The target is a bacterial toxin 44 domain-containing protein from Pseudomonas: MANPITPPGVSVDENMATAFHKKNVLKAGSAFMYSWFYTQVRNRGPWDYKQISKEYEAFGNFHYGAVGIAAGFSEEVLLRAAGLAQTRAGTDKPEFGRWWGDAPFGDDPVDQYWIKKGISYARFRNY

The starting binder is a nanobody of 113 residues: QVQLQESGGGLVQPGGSLRLSCAASGTTSDLLGLGWYRQAPGKERELVASIFLFVFTTYAESVEGRFTISRDNVKNTLYLQMNSLKPEDTAMYYCRDIITNSWGQGTQVTVSS

Co-folded model of the target and the binder:
Amino acid sequence: MANPITPPGVSVDENMATAFHKKNVLKAGSAFMYSWFYTQVRNRGPWDYKQISKEYEAFGNFHYGAVGIAAGFSEEVLLRAAGLAQTRAGTDKPEFGRWWGDAPFGDDPVDQYWIKKGISYARFRNY
Amino acid sequence: QVQLQESGGGLVQPGGSLRLSCAASGTTSDLLGLGWYRQAPGKERELVASIFLFVFTTYAESVEGRFTISRDNVKNTLYLQMNSLKPEDTAMYYCRDIITNSWGQGTQVTVSS
Repeated sequence: MANPITPPGVSVDENMATAFHKKNVLKAGSAFMYSWFYTQVRNRGPWDYKQISKEYEAFGNFHYGAVGIAAGFSEEVLLRAAGLAQTRAGTDKPEFGRWWGDAPFGDDPVDQYWIKKGISYARFRNY
Repeated sequence: QVQLQESGGGLVQPGGSLRLSCAASGTTSDLLGLGWYRQAPGKERELVASIFLFVFTTYAESVEGRFTISRDNVKNTLYLQMNSLKPEDTAMYYCRDIITNSWGQGTQVTVSS
């Protein structure tokens, strides 16, 4: 797939650096990091890019994966948390499974794909 | 690698209570996805309760309202408070770190008169 369409004025790299700084310079604990990250990416949060336009949905998943890695979360946690979020939103399907089970952990496989691309991007950037 | 050790199982009469503990040690994991499972003789291991990302709990329908999962983030200990116990709750109970797929050795709970 091609790179996702990016909202004007938004920088994945800047947001990755912000998350990294909180984790590694400010030494925020895991509970704080999760609470903060959740408030950024949740529905109608500052980093919920699909609320701007549906064309940014792929970017939103990419961004979630990339910033999540920079924040210090593992791929496994990020993919399963996305599944939990899909289930809580009531948009899950039986074939997607459960967050505690096998991939795609209750999430849409297309969303999982873009999250993994974001994870790969962050890893390439040495996060 | 996380190491998990359950305790608190035992023999209890119907209607009684038990509190299971699962101590986590030797880990580099943040323990972000923890669960209690159980396996009765002749049955498959089933999820009883889970806690994900510190706050999101899930319960099997058969235990909802009777069992409560919780955790102590300072001690890295997971708990299962089991109230109003029934003979059907008899099983080996296992603690699991779902993220790393690590299991404890189990603790037996037997509900019998």

The site is mostly helical. The target's helices present Lys23, Ser30, Ala31, Met33 and Tyr34, along with Glu76, Val77, Arg80, Ala81, Leu84 and Arg88, while its loops add Gly72, Phe73, Ser74, Trp99 and Trp100. The nanobody meets this surface with its three binding loops, CDR1, CDR2 and CDR3, and with framework residue Leu47. Numbering runs sequentially along each chain and follows no antibody scheme.

All structures and changes in binding here are computed, not measured. Each design adds mutations to the template, the best binder so far.

The first design changes leucine 53 to phenylalanine and phenylalanine 56 to histidine in CDR2, and isoleucine 98 to asparagine in CDR3. Leu53 rests on target Tyr34, Phe56 on target Tyr34, Leu84 and Arg88, and Ile98 on target Arg80, Trp99 and Trp100. The design scores far below the template. No reliable pose emerges; lost hydrophobic packing may contribute, but no single mutation can be blamed.

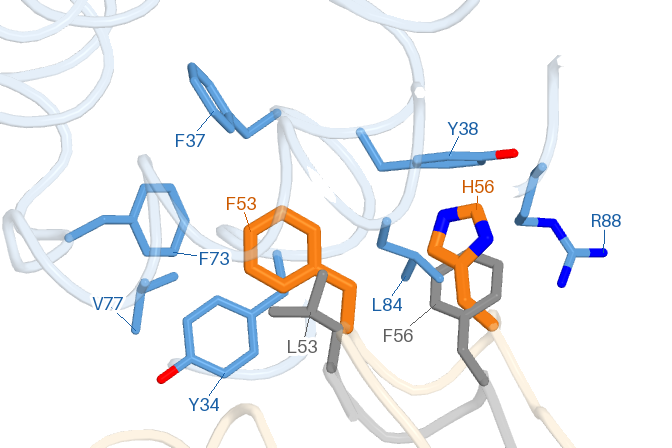
Leucine 53 to phenylalanine and phenylalanine 56 to histidine near target Tyr34, Leu84 and Arg88, with old side chains gray, new ones orange and target residues blue. In every panel, a dashed line is a polar contact in that particular model; a bond that most other predictions lack is treated as absent in the text.

Phenylalanine 56 to glutamate replaces the ring lying against target Tyr34, Leu84 and Arg88 with an acid. Predicted affinity is higher, and this design becomes the template. Glu56 still touches target Leu84 and forms a salt bridge with target Arg88, which also gains a hydrogen bond to the backbone of binder Thr57. Pairing with the arginine's positive charge probably helps in this pose.

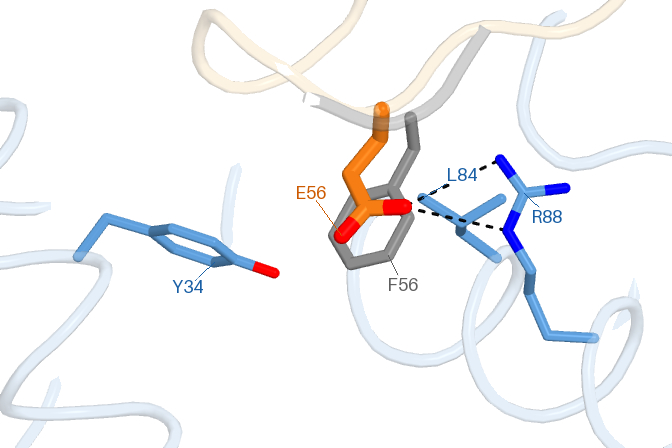
Phenylalanine 56 to glutamate beside target Tyr34, Leu84 and Arg88.

Next come phenylalanine 52 to leucine and phenylalanine 54 to valine in CDR2, with isoleucine 99 to tryptophan in CDR3. Phe52 sits among target Arg80, Ala81, Leu84 and Trp99, Phe54 covers target Ser30 and Ala31, and Ile99 meets target Glu76 and Val77. The combination is predicted to destabilize the complex greatly. The binder cannot be placed with confidence, so the cost of losing the rings or adding bulk remains unresolved.

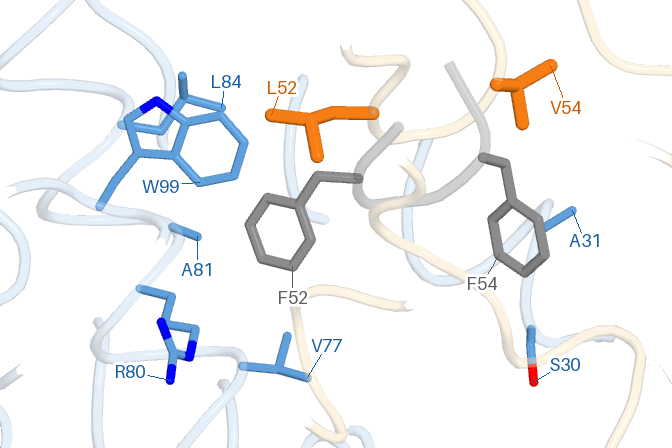
Phenylalanine 52 to leucine and phenylalanine 54 to valine, with target Ser30, Ala31, Arg80 and Trp99.

Isoleucine 99 to glutamine, on its own, puts a polar amide where a branched hydrocarbon touches target Glu76 and Val77. Predicted affinity is much lower, and there is no dependable pose. In this template, the glutamine may give up nonpolar contact without finding compensating partners.

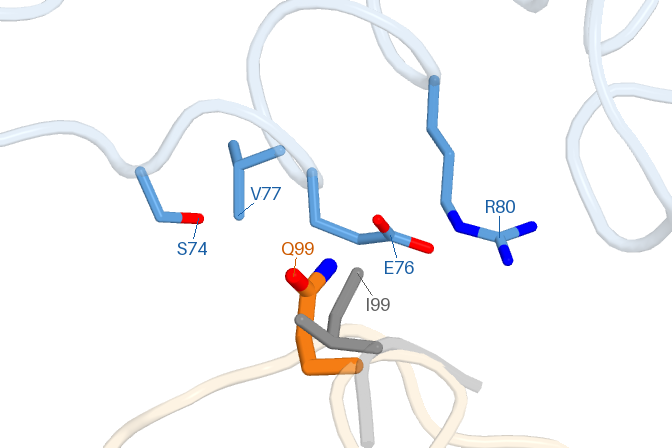
Isoleucine 99 to glutamine, laid onto the earlier design's pose, near target Ser74, Glu76, Val77 and Arg80.

Another design combines leucine 32 to tyrosine in CDR1, threonine 58 to alanine in CDR2 and isoleucine 99 to glutamine. Leu32 touches target Val77, Thr58 touches target Trp100, and Ile99 lies on target Glu76 and Val77. This design scores far above the template and replaces it.

The binder shifts its pose. Tyr32 spans target Ser30, Phe73 and Val77, and Ala58 fits against target Trp99 and Trp100. Gln99 lies along target Phe73 and Ser74, hydrogen bonding with that serine and the backbone of target Gly72. Binder Asp30 gains a salt bridge to target Lys23, and the backbone of binder Ser29 bonds to target Ser30. Meanwhile binder Thr57 and Arg96 lose their hydrogen bonds to target Arg88 and Trp100, and binder Ser50 draws away from target Trp99. Since Gln99 alone scores poorly, its companions probably permit a pose that satisfies its amide. The gain belongs to the combination.

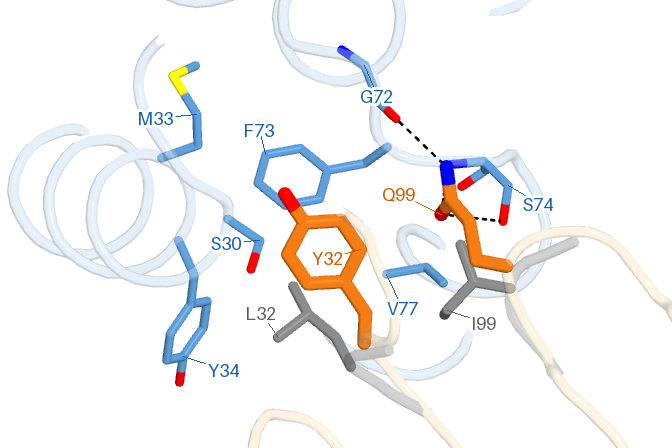
Isoleucine 99 to glutamine and leucine 32 to tyrosine near target Ser30, Gly72, Phe73 and Ser74, with the old binder laid onto the new pose.

Phenylalanine 54 to asparagine exchanges a ring that now covers target Ser30, Ala31 and Tyr34 for a small amide. The mutation is predicted to destabilize the complex severely. No trustworthy pose remains to inspect, but this isolated change suggests that the patch favors a broad nonpolar face.

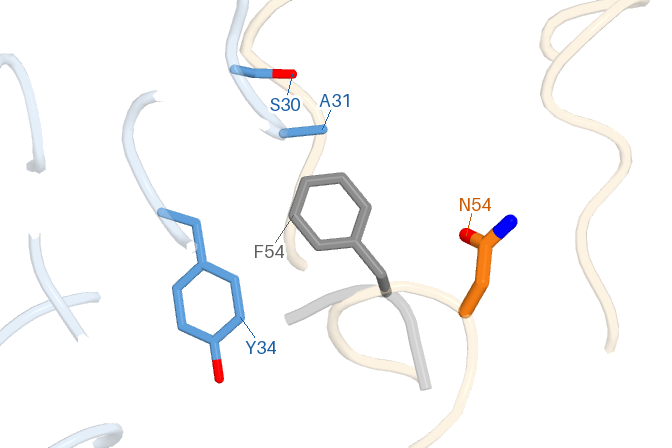
Phenylalanine 54 to asparagine, laid onto the earlier design's pose, beside target Ser30, Ala31 and Tyr34.

Serine 50 to methionine lengthens a CDR2 residue that only grazes target Trp99 and Trp100. The change is predicted to stabilize the complex and is carried into the template. Met50 settles against both tryptophans, and its flexible, nonpolar chain probably fills space that serine leaves open.

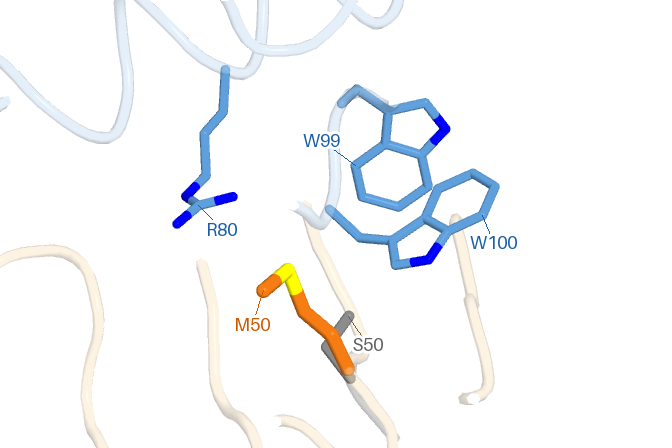
Serine 50 to methionine with target Arg80, Trp99 and Trp100.

Leucine 53 to valine and alanine 58 to threonine are then joined by arginine 96 to phenylalanine in CDR3. Leu53 contacts target Tyr34 and Ala81, Ala58 contacts the target's tryptophan pair, and Arg96 forms a salt bridge with target Glu76 while lying near the like charge of target Arg80. Predicted affinity is far lower. Val53 keeps only the tyrosine, Thr58 keeps both tryptophans, and Phe96 finds no lasting contact. The missing salt bridge is a plausible contributor, though this design does not isolate it.

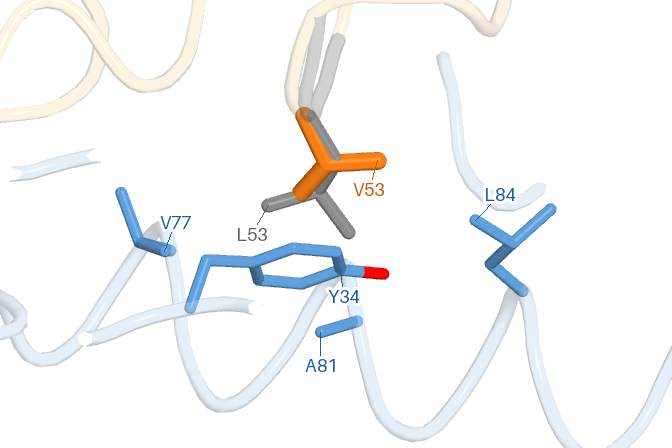
Leucine 53 to valine among target Tyr34, Val77, Ala81 and Leu84.

In CDR1, serine 29 to valine alters a residue whose backbone hydrogen bonds to target Ser30. The design scores level with the template, which stays. Val29 makes no steady contact, but binder Asp30 and Tyr32 pick up interactions with that same serine, perhaps offsetting the loss.

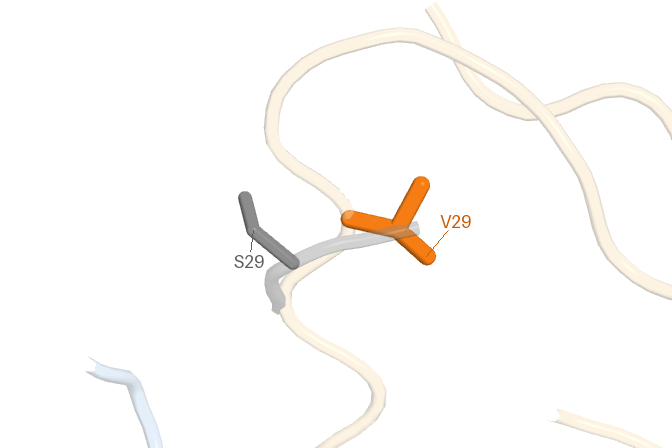
Serine 29 to valine, with no target residue near enough to draw.

Tyrosine 32 to isoleucine, phenylalanine 54 to glutamate and glutamate 56 to valine arrive together. Tyr32 touches target Ser30, Phe73 and Val77; Phe54 touches target Ser30, Ala31 and Tyr34; Glu56 touches target Leu84 and Trp99 and pairs with target Arg88. The design scores below the template. Ile32 loses the serine, Glu54 retains only the alanine, and Val56 keeps its packing without the salt bridge. Thinner coverage around target Ser30 may explain part of the decline.

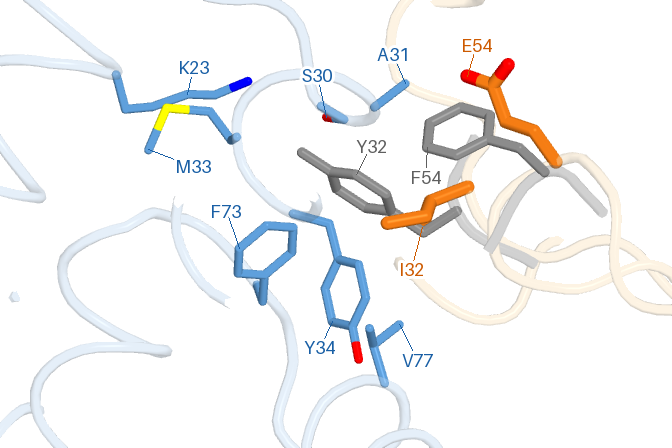
Tyrosine 32 to isoleucine and phenylalanine 54 to glutamate near target Ser30, Ala31, Tyr34 and Phe73.

The following design changes aspartate 30 to asparagine, tyrosine 32 to alanine and leucine 53 to aspartate. In CDR1, Asp30 pairs with target Lys23 and Tyr32 spans target Ser30, Phe73 and Val77, while Leu53 in CDR2 meets target Tyr34 and Ala81. Predicted affinity is much lower. Asn30 trades its salt bridge for contact with target Ser30 and Ala31, Ala32 loses steady contact, and binder Phe54 loses much of its packing. Asp53 gains a hydrogen bond to target Tyr34 and a salt bridge to target Arg88, which apparently cannot repay those losses.

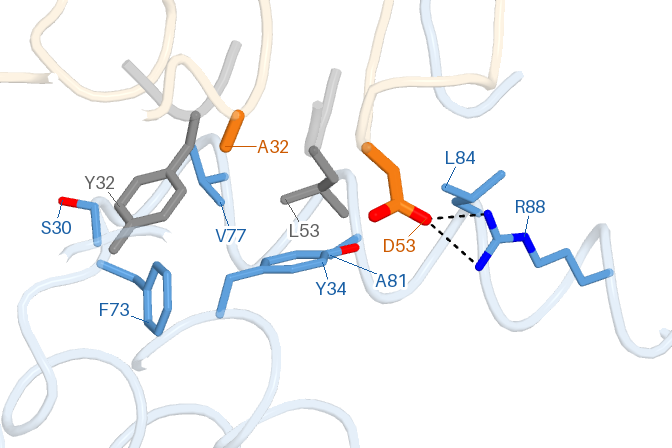
Tyrosine 32 to alanine and leucine 53 to aspartate with target Tyr34, Phe73, Val77 and Arg88.

Tyrosine 59 to leucine changes a CDR2 residue that just brushes target Trp100. Predicted affinity is essentially unchanged, and the template is kept. Leu59 is equally peripheral, which probably explains the indifference.

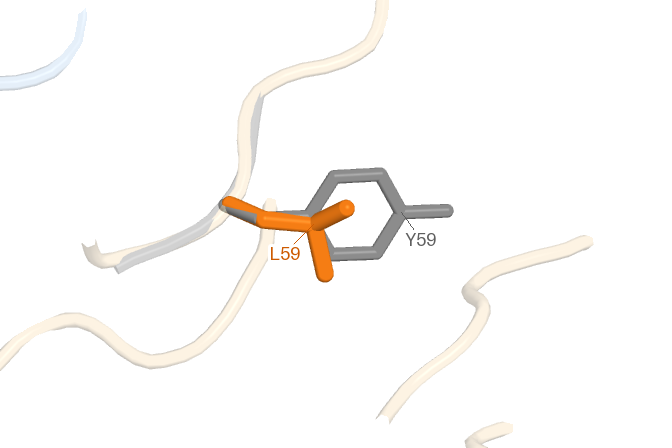
Tyrosine 59 to leucine, with no target residue within drawing distance.

Glutamate 56 to phenylalanine restores the starting residue where the acid touches target Leu84 and Trp99 and pairs with target Arg88. The design scores about the same as the template and is not adopted. Phe56 lies against all of these residues, so packing may substitute for the salt bridge. Glutamate's earlier advantage seems to depend on the surrounding sequence and pose.

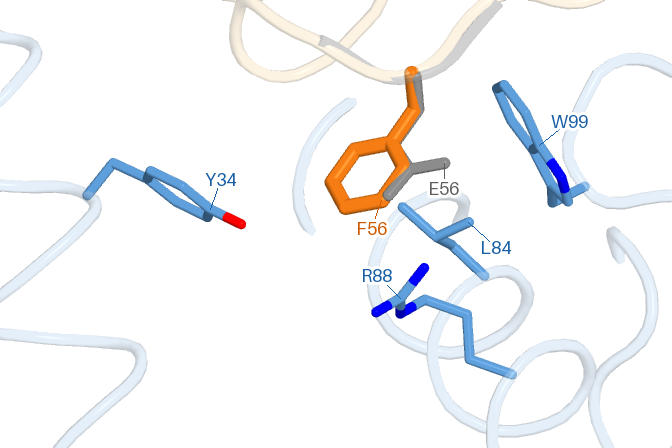
Glutamate 56 to phenylalanine beside target Tyr34, Leu84, Arg88 and Trp99.

Leucine 53 to alanine trims the side chain touching target Tyr34 and Ala81. The predicted stability of the complex holds steady, and the template stays. Ala53 still reaches target Tyr34, which binder Tyr32 now contacts too, so leucine's bulk appears dispensable.

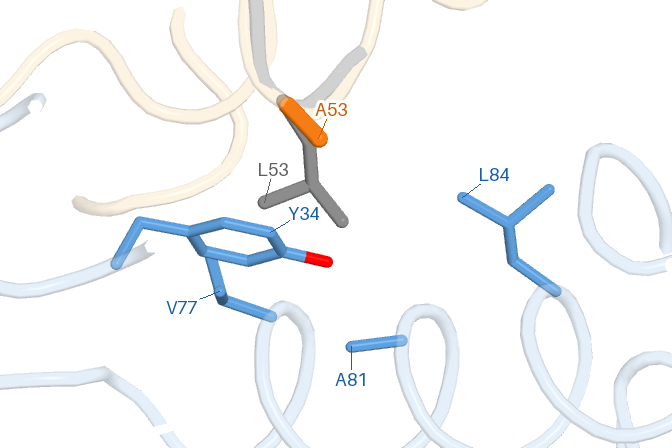
Leucine 53 to alanine near target Tyr34, Val77, Ala81 and Leu84.

Within CDR2, phenylalanine 52 to leucine accompanies leucine 53 to serine and tyrosine 59 to valine. Phe52 nestles among target Val77, Arg80, Ala81 and Trp99, Leu53 touches target Tyr34 and Ala81, and Tyr59 skims target Trp100. The result scores far below the template. Leu52 no longer reaches the valine, Ser53 keeps only the tyrosine, and Val59 stays marginal. Because positions 53 and 59 tolerate other single mutations, the lost ring at 52 is the leading suspect, though serine and valine are not tested separately.

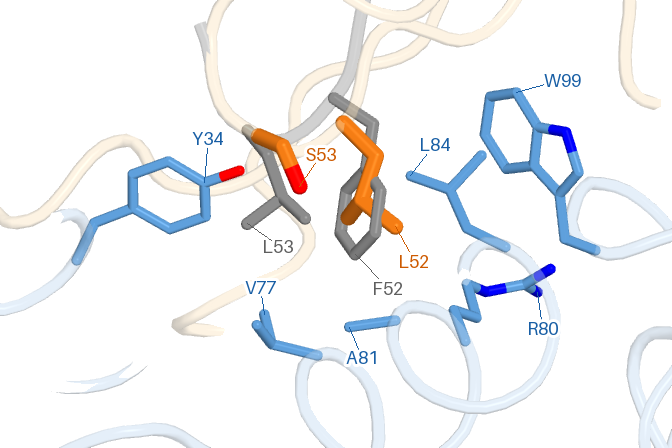
Phenylalanine 52 to leucine and leucine 53 to serine with target Tyr34, Val77, Arg80, Ala81 and Trp99.

Serine 29 to proline is combined with phenylalanine 52 to tyrosine and phenylalanine 54 to histidine. The Ser29 backbone bonds to target Ser30, Phe52 contacts target Val77, Arg80, Ala81 and Trp99, and Phe54 covers target Ser30, Ala31 and Tyr34. Together the mutations are predicted to destabilize the complex. Tyr52 keeps its packing and adds hydrogen bonds to the backbone of target Val77 and Ala81, but Pro29 has no steady contact and His54 scarcely reaches its patch. The losses around target Ser30 may outweigh the new bonds.

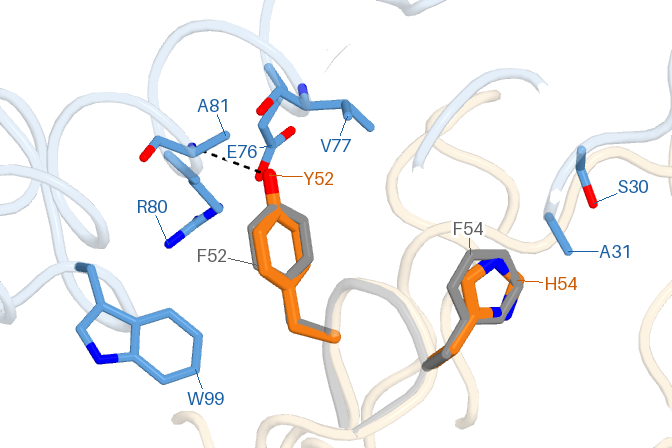
Phenylalanine 52 to tyrosine and phenylalanine 54 to histidine near target Ser30, Ala31, Val77 and Ala81.

Tyrosine 32 to lysine places a flexible, charged chain where the ring meets target Ser30, Phe73 and Val77. Predicted affinity is lower. Lys32 touches only the phenylalanine, and binder Ser29 and Asp30 lose their hydrogen bond and salt bridge, respectively. The tyrosine probably both covers the surface and helps position CDR1.

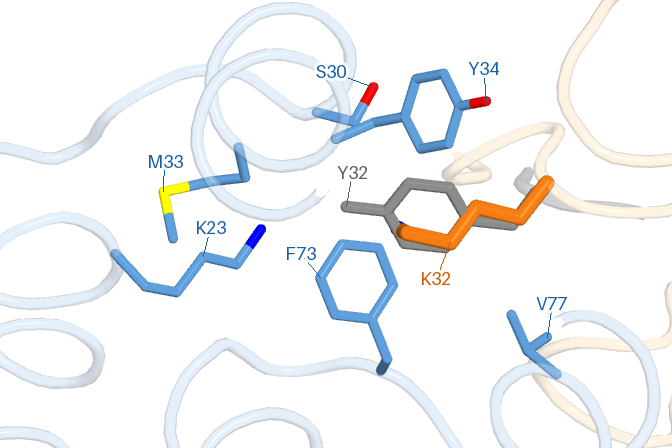
Tyrosine 32 to lysine with target Lys23, Ser30, Phe73 and Val77.

Arginine 96 to glutamate reverses a charge that pairs with target Glu76 and sits near target Arg80. This design scores below the template. Glu96 now lies near the negative charge of target Glu76, although binder Asn101 gains a hydrogen bond to that residue. Attraction to the target's glutamate seems to matter more here than repulsion from its arginine.

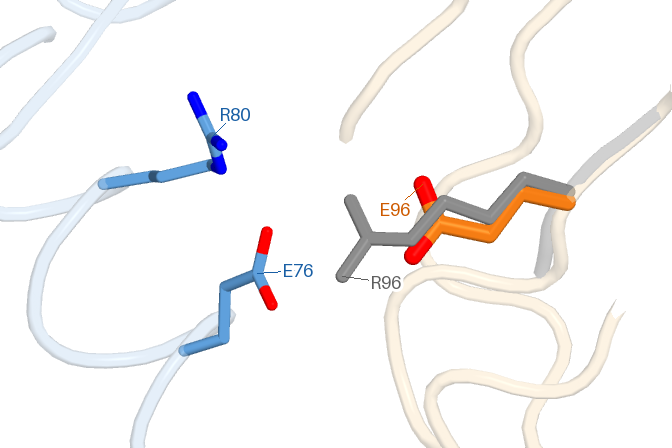
Arginine 96 to glutamate beside target Glu76 and Arg80.

Alanine 58 to valine enlarges the residue resting on target Trp99 and Trp100. Predicted affinity is about the same, so alanine stays. Val58 touches both rings while binder Met50 loses its contact with target Trp100, suggesting that the added bulk merely redistributes the packing.

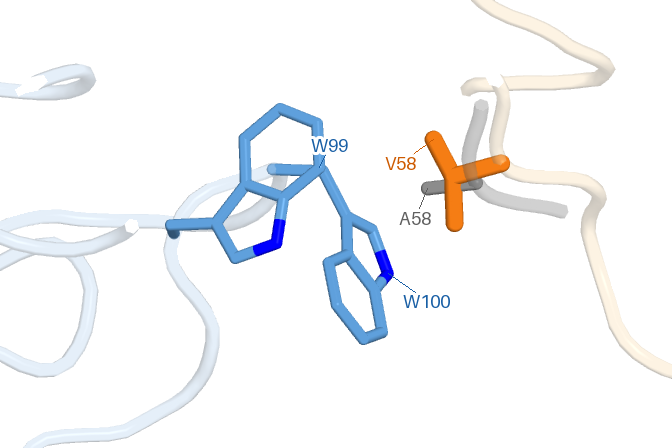
Alanine 58 to valine against target Trp99 and Trp100.

The best design overall carries leucine 32 to tyrosine, serine 50 to methionine, phenylalanine 56 to glutamate, threonine 58 to alanine and isoleucine 99 to glutamine. It scores far above the starting nanobody, and its interface is predicted with confidence.

Its sequence is: QVQLQESGGGLVQPGGSLRLSCAASGTTSDLYGLGWYRQAPGKERELVAMIFLFVETAYAESVEGRFTISRDNVKNTLYLQMNSLKPEDTAMYYCRDIQTNSWGQGTQVTVSS

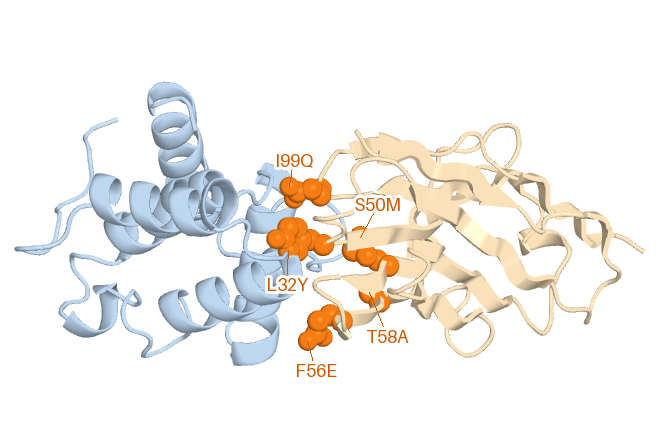
The whole final complex, with the target pale blue, the binder pale orange and side chains that differ from the start as orange spheres.

Against this target, the predictions favor aromatic side chains at binder positions 32, 52 and 54. Tyr32 spans target Ser30, Phe73 and Val77, Phe54 covers target Ser30, Ala31 and Tyr34, and Phe52 sits among target Val77, Arg80, Ala81 and Trp99. Single mutations support the rings at 32 and 54, whereas the case for 52 rests on combinations. The target's Trp99 and Trp100 suit nonpolar neighbors, with methionine favored over serine at binder position 50 and either alanine or valine at 58.

Around this core, the favored design pairs binder Arg96 with target Glu76 and binder Asp30 with target Lys23, though the latter is never tested alone. Binder Gln99 bonds to the target loop from Gly72 to Ser74, but is favored only when introduced with Tyr32 and Ala58. In the resulting pose, position 56 accepts glutamate or phenylalanine, and positions 29, 53 and 59 each tolerate the single mutation tried. The predictions argue against a small polar residue at 54, lysine at 32 and an acid at 96, and against counting on new polar bonds to make up for lost aromatic packing.